Researcher: What surface does the minibinder cover on our target, the GAF domain-containing protein from Arthrobacter?

Modeller: A mostly helical one, where stretches from near both ends of the chain present leucines, isoleucines and a phenylalanine among a few charged residues. The structures and binding outcomes here all come from computation, and none is measured.

Researcher: The target sequence is: MAQQLPLDELSTIIARIQGLLLTEEKVTTAVQLLARAAKESVPGTIGAGVSLLDARGRRTSSGYTDGIVEKADAAQYEYGEGPCLTAWASEKPVLVQDVHTDPRWTGWRNAVRDLPVRAVVSAPLIAGKEALGALKLYAATPATYDDSSARLLQLFAGPAATLLSHVQASETPKG

The starting binder, with three helices, is: SETENLFATIALYIVLLFAKLKETKDKDKQKEIKKDMREAMRFFKMLADRLDDDFSNDVYKTLKPIHDRIMKKYQ

Structure prediction before any mutation:
């Protein structure tokens, strides 16, 4: 028998979520906030990132928690390949158990070979029918992420995409 | 479902609060964030119990220890 949810207290939580959104009225600030939040979501994560992409897969805005993560992520766009671009294009999460052994993206792998990043999980940011970009986590230990981590990141990616879509709309005047 | 969407939204809210607490130095503001975290975790538990599946319970079991560790660190 399901318990009735306390609607007054739920309305308060929703108002607090909206208050955080009002503080983050620019896309550049929102991607950074969401990256910091995502870093807290899966144990073993050393850094996180959020990237918004145009129709050609070029970054229009990004937020990163750490310089190492920023370097690893930036290499994807230089080579036009990688786990986050793959997640965005396929609209499915991508799991990399070990960067050193995964054969999918040779250019990206070589570019990040000397960085202390060994595991990656990325989820597409989908609002409605539009893939806005990707949310990603990086870890220094192989096999830090598994299918459960990918499902968890996908859980956060949904409401994060909705938030980012609303912030984007508020920055772009409509006639 | 509406319950699943709310579960995801509250989960995101919780990790946003974790990040915000870590960035806040004002002790009075820290106390307010911690109050919000406790309330959000209580609702999150209620939602997990309502969904009553392995995934939702595993998410709660992942976030609860993180919440408790952060609360202890910023007491």
């Amino acid at each position: 028998m399901a318990q009735q949810l306390p609607l007054d207290e739920l309305s308060t939580i929703i108002a607090r979520i909206q208050g955080l959104l009002l503080t983050e009225e620019k896309v550049t600030t929102a991607v950074q906030l969401l990256a910091r939040a995502a870093k807290e979501s899966v144990p073993g994560t050393i850094g996180a990132g959020v990237s918004l992409l145009d129709a050609r897969g070029r970054r229009t805005s990004s937020g990163y928690t750490d310089g190492i993560v920023e370097k690893a992520d930036a290499a994807q766009y230089e080579y036009g390949e990688g786990p986050c671009l793959t997640a965005w294009a396929s609209e499915k999460p991508v799991l990399v158990q070990d960067v050193h052994t995964d054969p999918r993206w040779t250019g990206w792998r070589n570019a990040v070979r000397d960085l202390p990043v060994r595991a990656v999980v990325s989820a597409p940011l989908i609002a409605g029918k539009e893939a806005l970009g990707a949310l990603k986590l990086y870890a220094a230990t192989p096999a830090t992420y598994d299918d459960s981590s990918a499902r968890l990141l996908q859980l956060f990616a949904g409401p994060a995409a909705t938030l980012l879509s609303h912030v984007q709309a508020s920055e772009t005047p409509k006639g | 479902s509406e319950t699943e969407n709310l579960f995801a939204t509250i989960a995101l809210y919780i990790v946003l609060l974790f990040a915000k607490l870590k960035e806040t130095k004002d002790k009075d503001k820290q106390k307010e964030i911690k109050k919000d975290m406790r309330e959000a975790m209580r609702f999150f538990k209620m939602l997990a119990d309502r969904l009553d599946d392995d995934f939702s319970n595993d998410v709660y079991k992942t976030l609860k220890p993180i919440h408790d560790r952060i609360m202890k660190k910023y007491q």

What does L12M/Y13V do in the binder's first helix?

Modeller: Predicted affinity is much lower. Binder L12 lies against target L34, F156, P159 and A160, and methionine keeps only P159 and A160. Binder Y13 spans target I13, R16, I17 and L20, while the small valine reaches only I17. Either loss of coverage could matter. The starting binder remains our working design, on which new replacements are made.

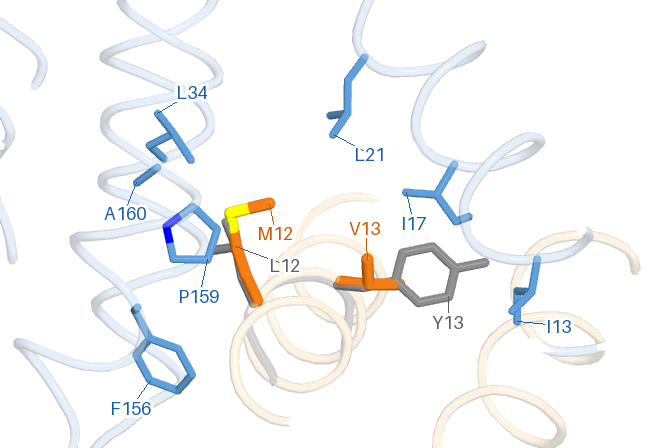
L12M/Y13V near target I13, I17, L34 and F156, with old side chains gray, new ones orange and target residues blue. These views use one predicted model apiece and draw its polar contacts as dashes; a bond that most other predictions lack is treated as absent in the text.

Researcher: And A8F/L12G/M46Y?

Modeller: Predicted binding is sharply reduced, with no reliable placement of the binder. Binder A8 normally sits against target L155 and P159, and M46, on the second helix, against target P6. Phenylalanine may crowd position 8 while glycine removes the leucine's contacts and loosens the helix, but that is inference.

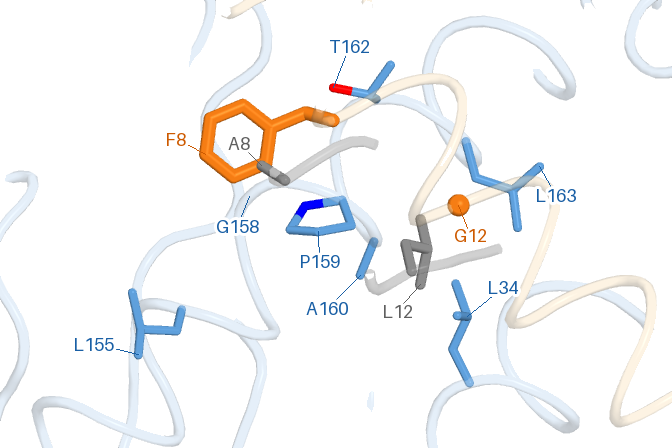
L12G and A8F beside target L34, L155, P159 and A160.

Researcher: What about F43W/V59F, on the second and third helices?

Modeller: The modelled interface deteriorates greatly. Binder W43 keeps target E9 and I13 but loses P6, while binder F59 keeps target L152 and exchanges L155 for F156. The larger side chains may fit poorly, though these modest shifts hardly explain so large a decline.

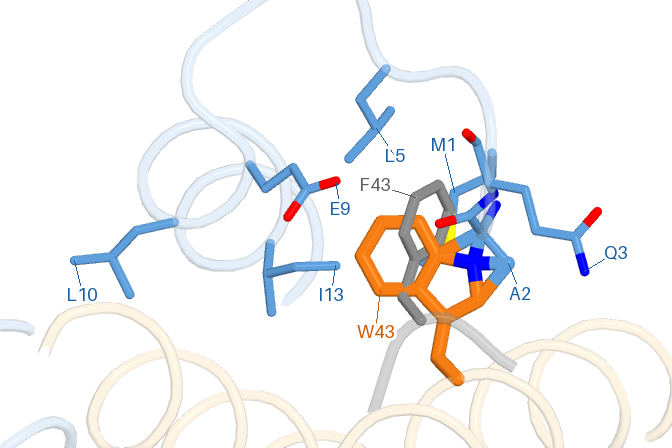
F43W with target L5, E9, L10 and I13.

Researcher: How does T9I/L12V/R50Y fare?

Modeller: It is expected to be a far weaker binder, and its position on the target is uncertain. Binder T9 only grazes target I17 and P159, whereas R50 hydrogen-bonds to the backbone of target Q3. Valine is shorter than leucine and less suited to a helix, so losing binder L12 is again a suspect, although never an isolated one.

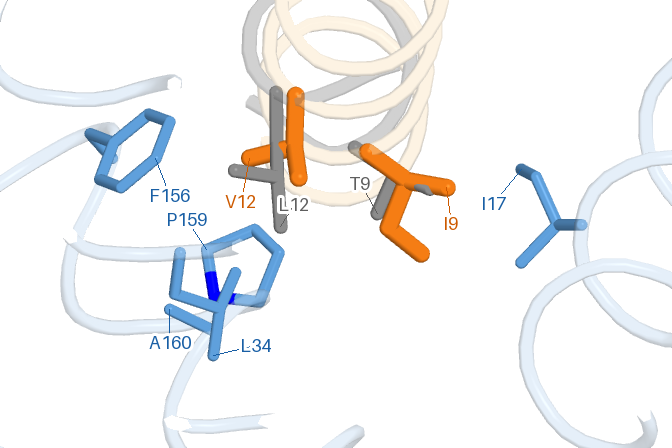
L12V and T9I near target I17, L34, F156 and P159.

Researcher: What happens with Y13L/L16Y?

Modeller: Predicted affinity falls steeply, leaving no dependable structure to inspect. In the working design, binder L16 nestles among target L20, L33 and A37. Tyrosine may be too bulky and polar for that patch, but its effect cannot be separated from the replacement at position 13.

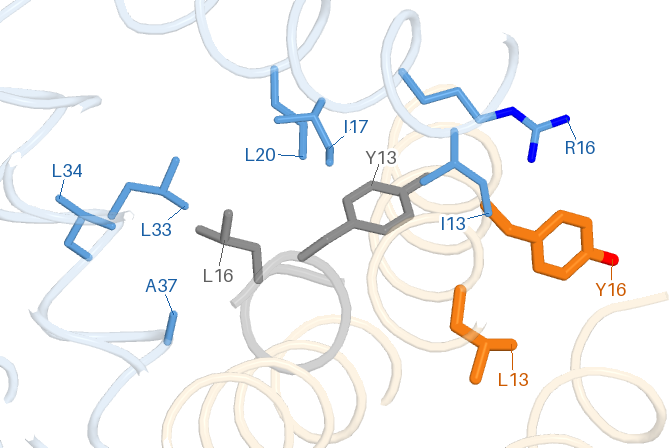
L16Y and Y13L, laid onto the earlier design's pose, with target I17, L20, L33 and A37.

Researcher: And L6D/F18Y/L63W?

Modeller: Predicted binding is reduced. On the first helix, binder position 6 moves from target L10 to I14, and position 18 loses its hold on target E40. On the third, W63 settles against target S41, which leucine only brushes. Placing a charged aspartate against a hydrophobic residue may contribute, as may the contact lost between binder Y13 and target R16.

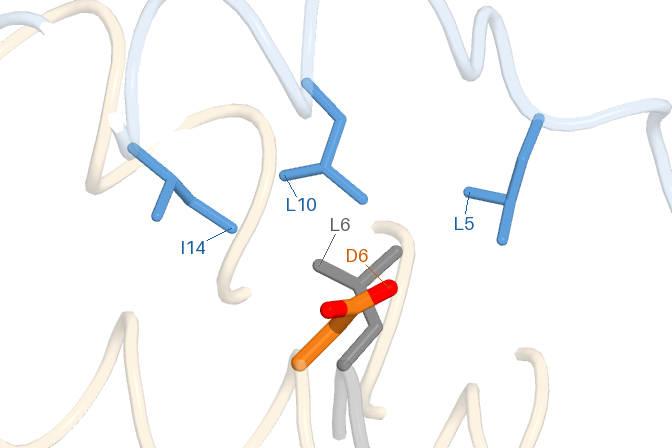
L6D beside target L5, L10 and I14.

Researcher: What comes of L6I/A11K/F18I, all on the first helix?

Modeller: These replacements are predicted to destabilize the complex severely. Binder I6 retains target L10 and adds L5, and binder I18 retains target E40. But where A11 rests against target F156, K11 instead meets target S41 and hydrogen-bonds to its backbone. Binder F7, A8 and L12 lose target L155, P159 and A160 respectively, suggesting that the long, charged lysine displaces the helix.

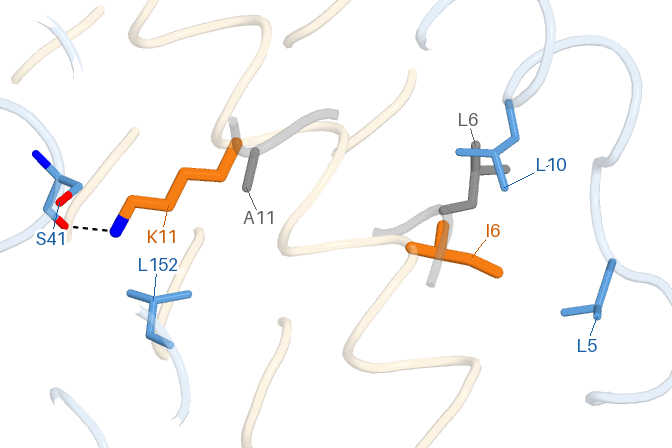
L6I and A11K, with the old binder laid onto the new pose, near target L5, L10, S41 and L152.

Researcher: How about Y13L/V15A/D28K?

Modeller: That design has much lower predicted affinity. Binder V15 touches target A37, S41 and F156, and alanine keeps only A37, possibly leaving a gap. Binder L13 meets target I14 and I17, giving up the tyrosine's reach to target I13, R16 and L20. Position 28, on the second helix, has no lasting target contact either way.

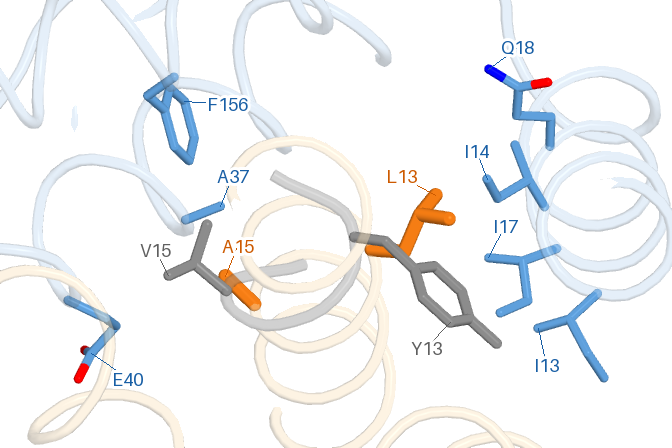
Y13L and V15A with target I14, I17, A37 and F156.

Researcher: And I10M/R50I?

Modeller: Predicted binding is essentially unchanged. Methionine at binder position 10, in the first helix, covers target I13 as isoleucine does. On the second helix, I50 loses the hydrogen bond to target Q3 and only skims that region, so the bond appears dispensable. Neither replacement is kept.

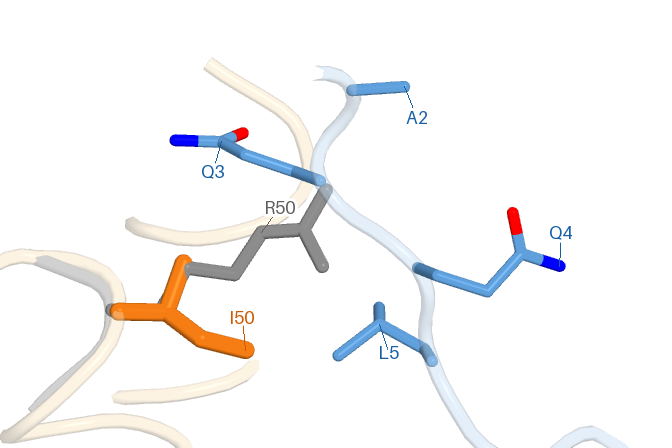
R50I beside target Q3, Q4 and L5.

Researcher: What does L16E/I70K do?

Modeller: The modelled interface deteriorates badly, and the binder sits differently. Binder E16 has no stable contact in place of the leucine's with target L20, L33 and A37. Position 70, on the third helix, is off the interface before and after. The cost of burying a charge at 16 is the likelier cause.

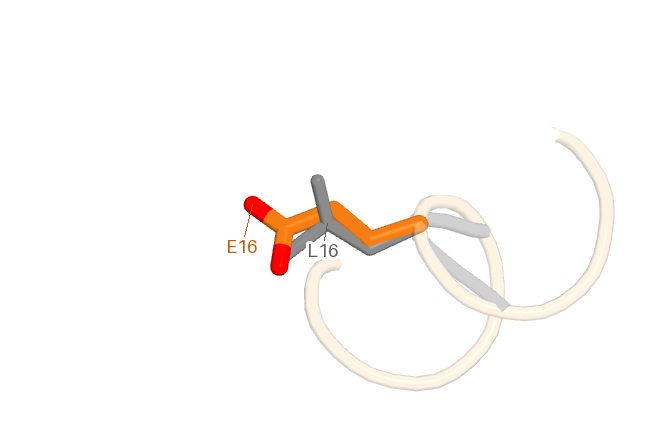
L16E, with the old binder laid onto the new pose and no target residue close enough to draw.

Researcher: And A8V/V15M?

Modeller: A much weaker binder is expected, with no trustworthy bound arrangement. Both replacements enlarge side chains already touching the target, A8 at target L155 and P159, and V15 at target A37, S41 and F156. The first helix may have little room for extra bulk there.

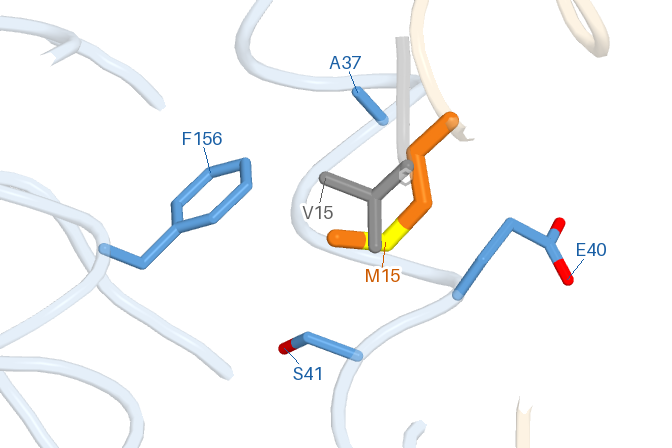
V15M among target A37, E40, S41 and F156.

Researcher: What about Y13L/I66R?

Modeller: Predicted affinity is higher, and this becomes the working design. On the third helix, binder I66 scarcely reaches target E40, whereas arginine lies against it, forms a salt bridge and hydrogen-bonds to its backbone. Binder L13 again meets target I14 and I17, while binder T9 gains target I14 and F43 gains target L10. Charge pairing and the leucine's hydrophobic fit could both help. The earlier designs containing Y13L may suffer from their other replacements.

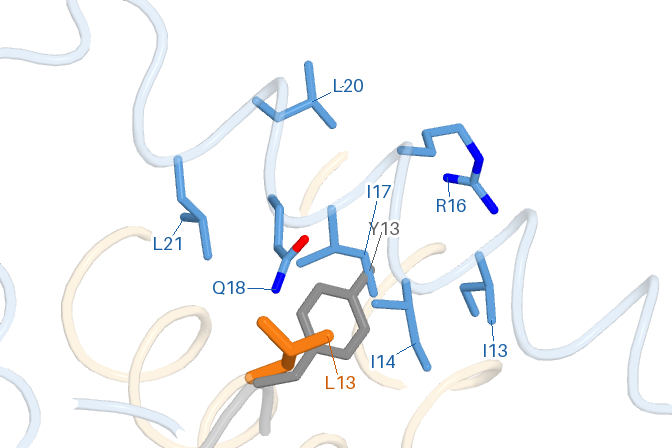
Y13L with target I13, I14, R16, I17 and L20.

Researcher: From there, what does D36F/R66I do?

Modeller: The modelled interface improves, and both replacements are carried forward. Binder D36, on the second helix, forms a salt bridge with target R16 and touches I17. Phenylalanine gives up the bridge but spreads across target I13, R16, I17 and L20, the patch originally covered by binder Y13. Restoring I66 removes the bonds to target E40, so the ring plausibly drives the gain, though it is not changed alone.

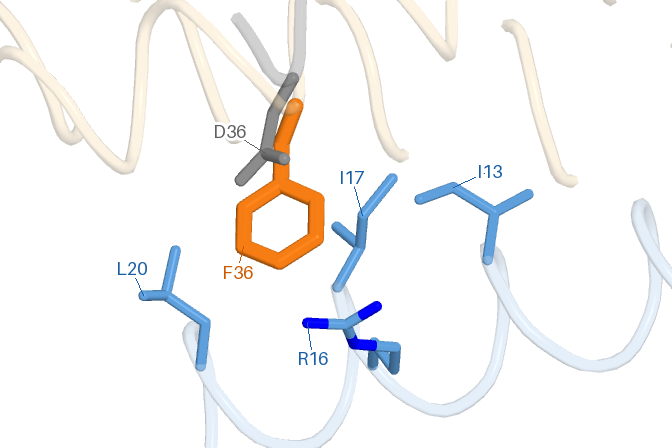
D36F against target I13, R16, I17 and L20.

Researcher: How does A40T/M46F fare on that same helix?

Modeller: It is predicted to destabilize the complex greatly. Binder position 46 switches from target P6 to L5, and position 40 trades a glancing contact with target I17 for one with I13. Binder T9, I10 and E39 lose target I14, L10 and I13 respectively, while contacts appear around target E40 and S41. The added bulk may tilt the binder, with either replacement responsible.

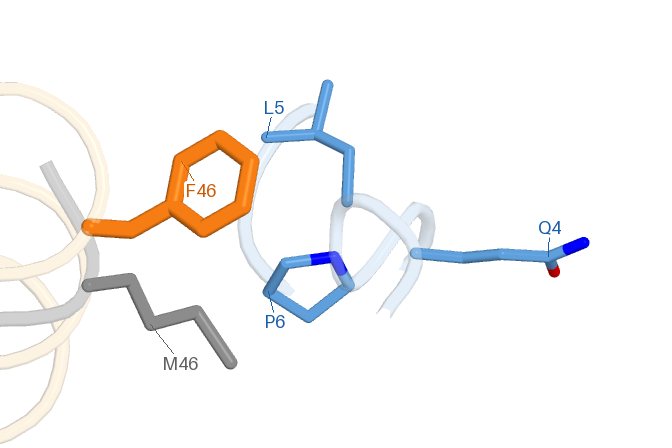
M46F near target Q4, L5 and P6.

Researcher: And L6S/T62H/L63I?

Modeller: Predicted binding is improved, and the working design takes all three. On the third helix, binder T62 only brushes target S41, while histidine hydrogen-bonds to its backbone and rests against target P43 in the adjoining loop. Binder S6 grazes target L10, and I63 comes just within reach of target F156. Histidine offers the clearest explanation, but its share is not isolated.

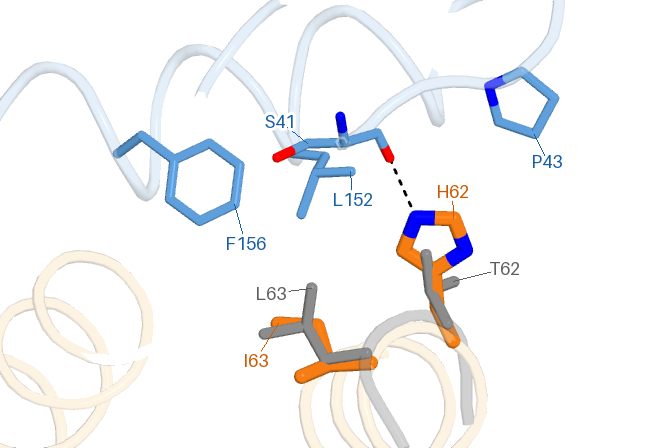
T62H and L63I with target S41, P43, L152 and F156.

Researcher: Which design is best overall?

Modeller: That one, carrying L6S/Y13L/D36F/T62H/L63I relative to the start. Its predicted affinity is much higher, and its interface is modelled with confidence. Its sequence is: SETENSFATIALLIVLLFAKLKETKDKDKQKEIKKFMREAMRFFKMLADRLDDDFSNDVYKHIKPIHDRIMKKYQ

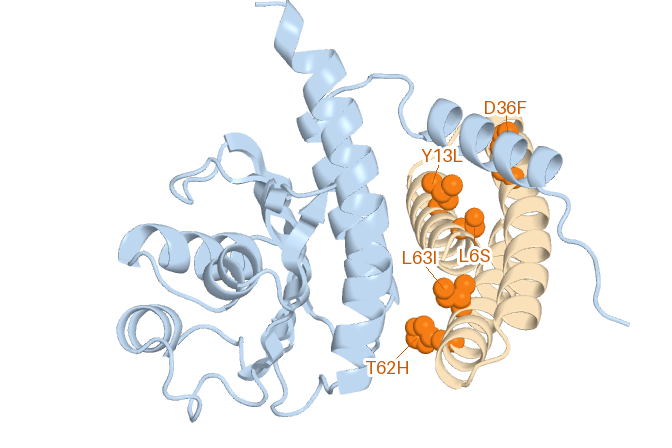
The whole final complex, with the target pale blue, the binder pale orange and side chains that differ from the start as orange spheres.

Researcher: So what does this target want from a binder?

Modeller: The predictions favor a closely fitted hydrophobic first helix: small A8 against target L155 and P159, L12 against target F156, P159 and A160, V15 against target A37 and F156, and L16 against target L21, L33 and L34. They also favor leucine at binder position 13 alongside an aromatic ring at 36, together covering the target helix from I13 to L20. Binder F43 and M46 cover the region around target P6, and H62 supplies a ring and a hydrogen bond near target S41. At the edges, binder K22, E23 and R42 pair with the opposite charges of target E40, R36 and E9.

Because the replacements come in groups, the cautions are inferences. The predictions favor avoiding charge at binder positions 11 and 16, extra bulk at 8, larger aromatics at 43, 46 and 59, and departures from leucine at 12 or valine at 15.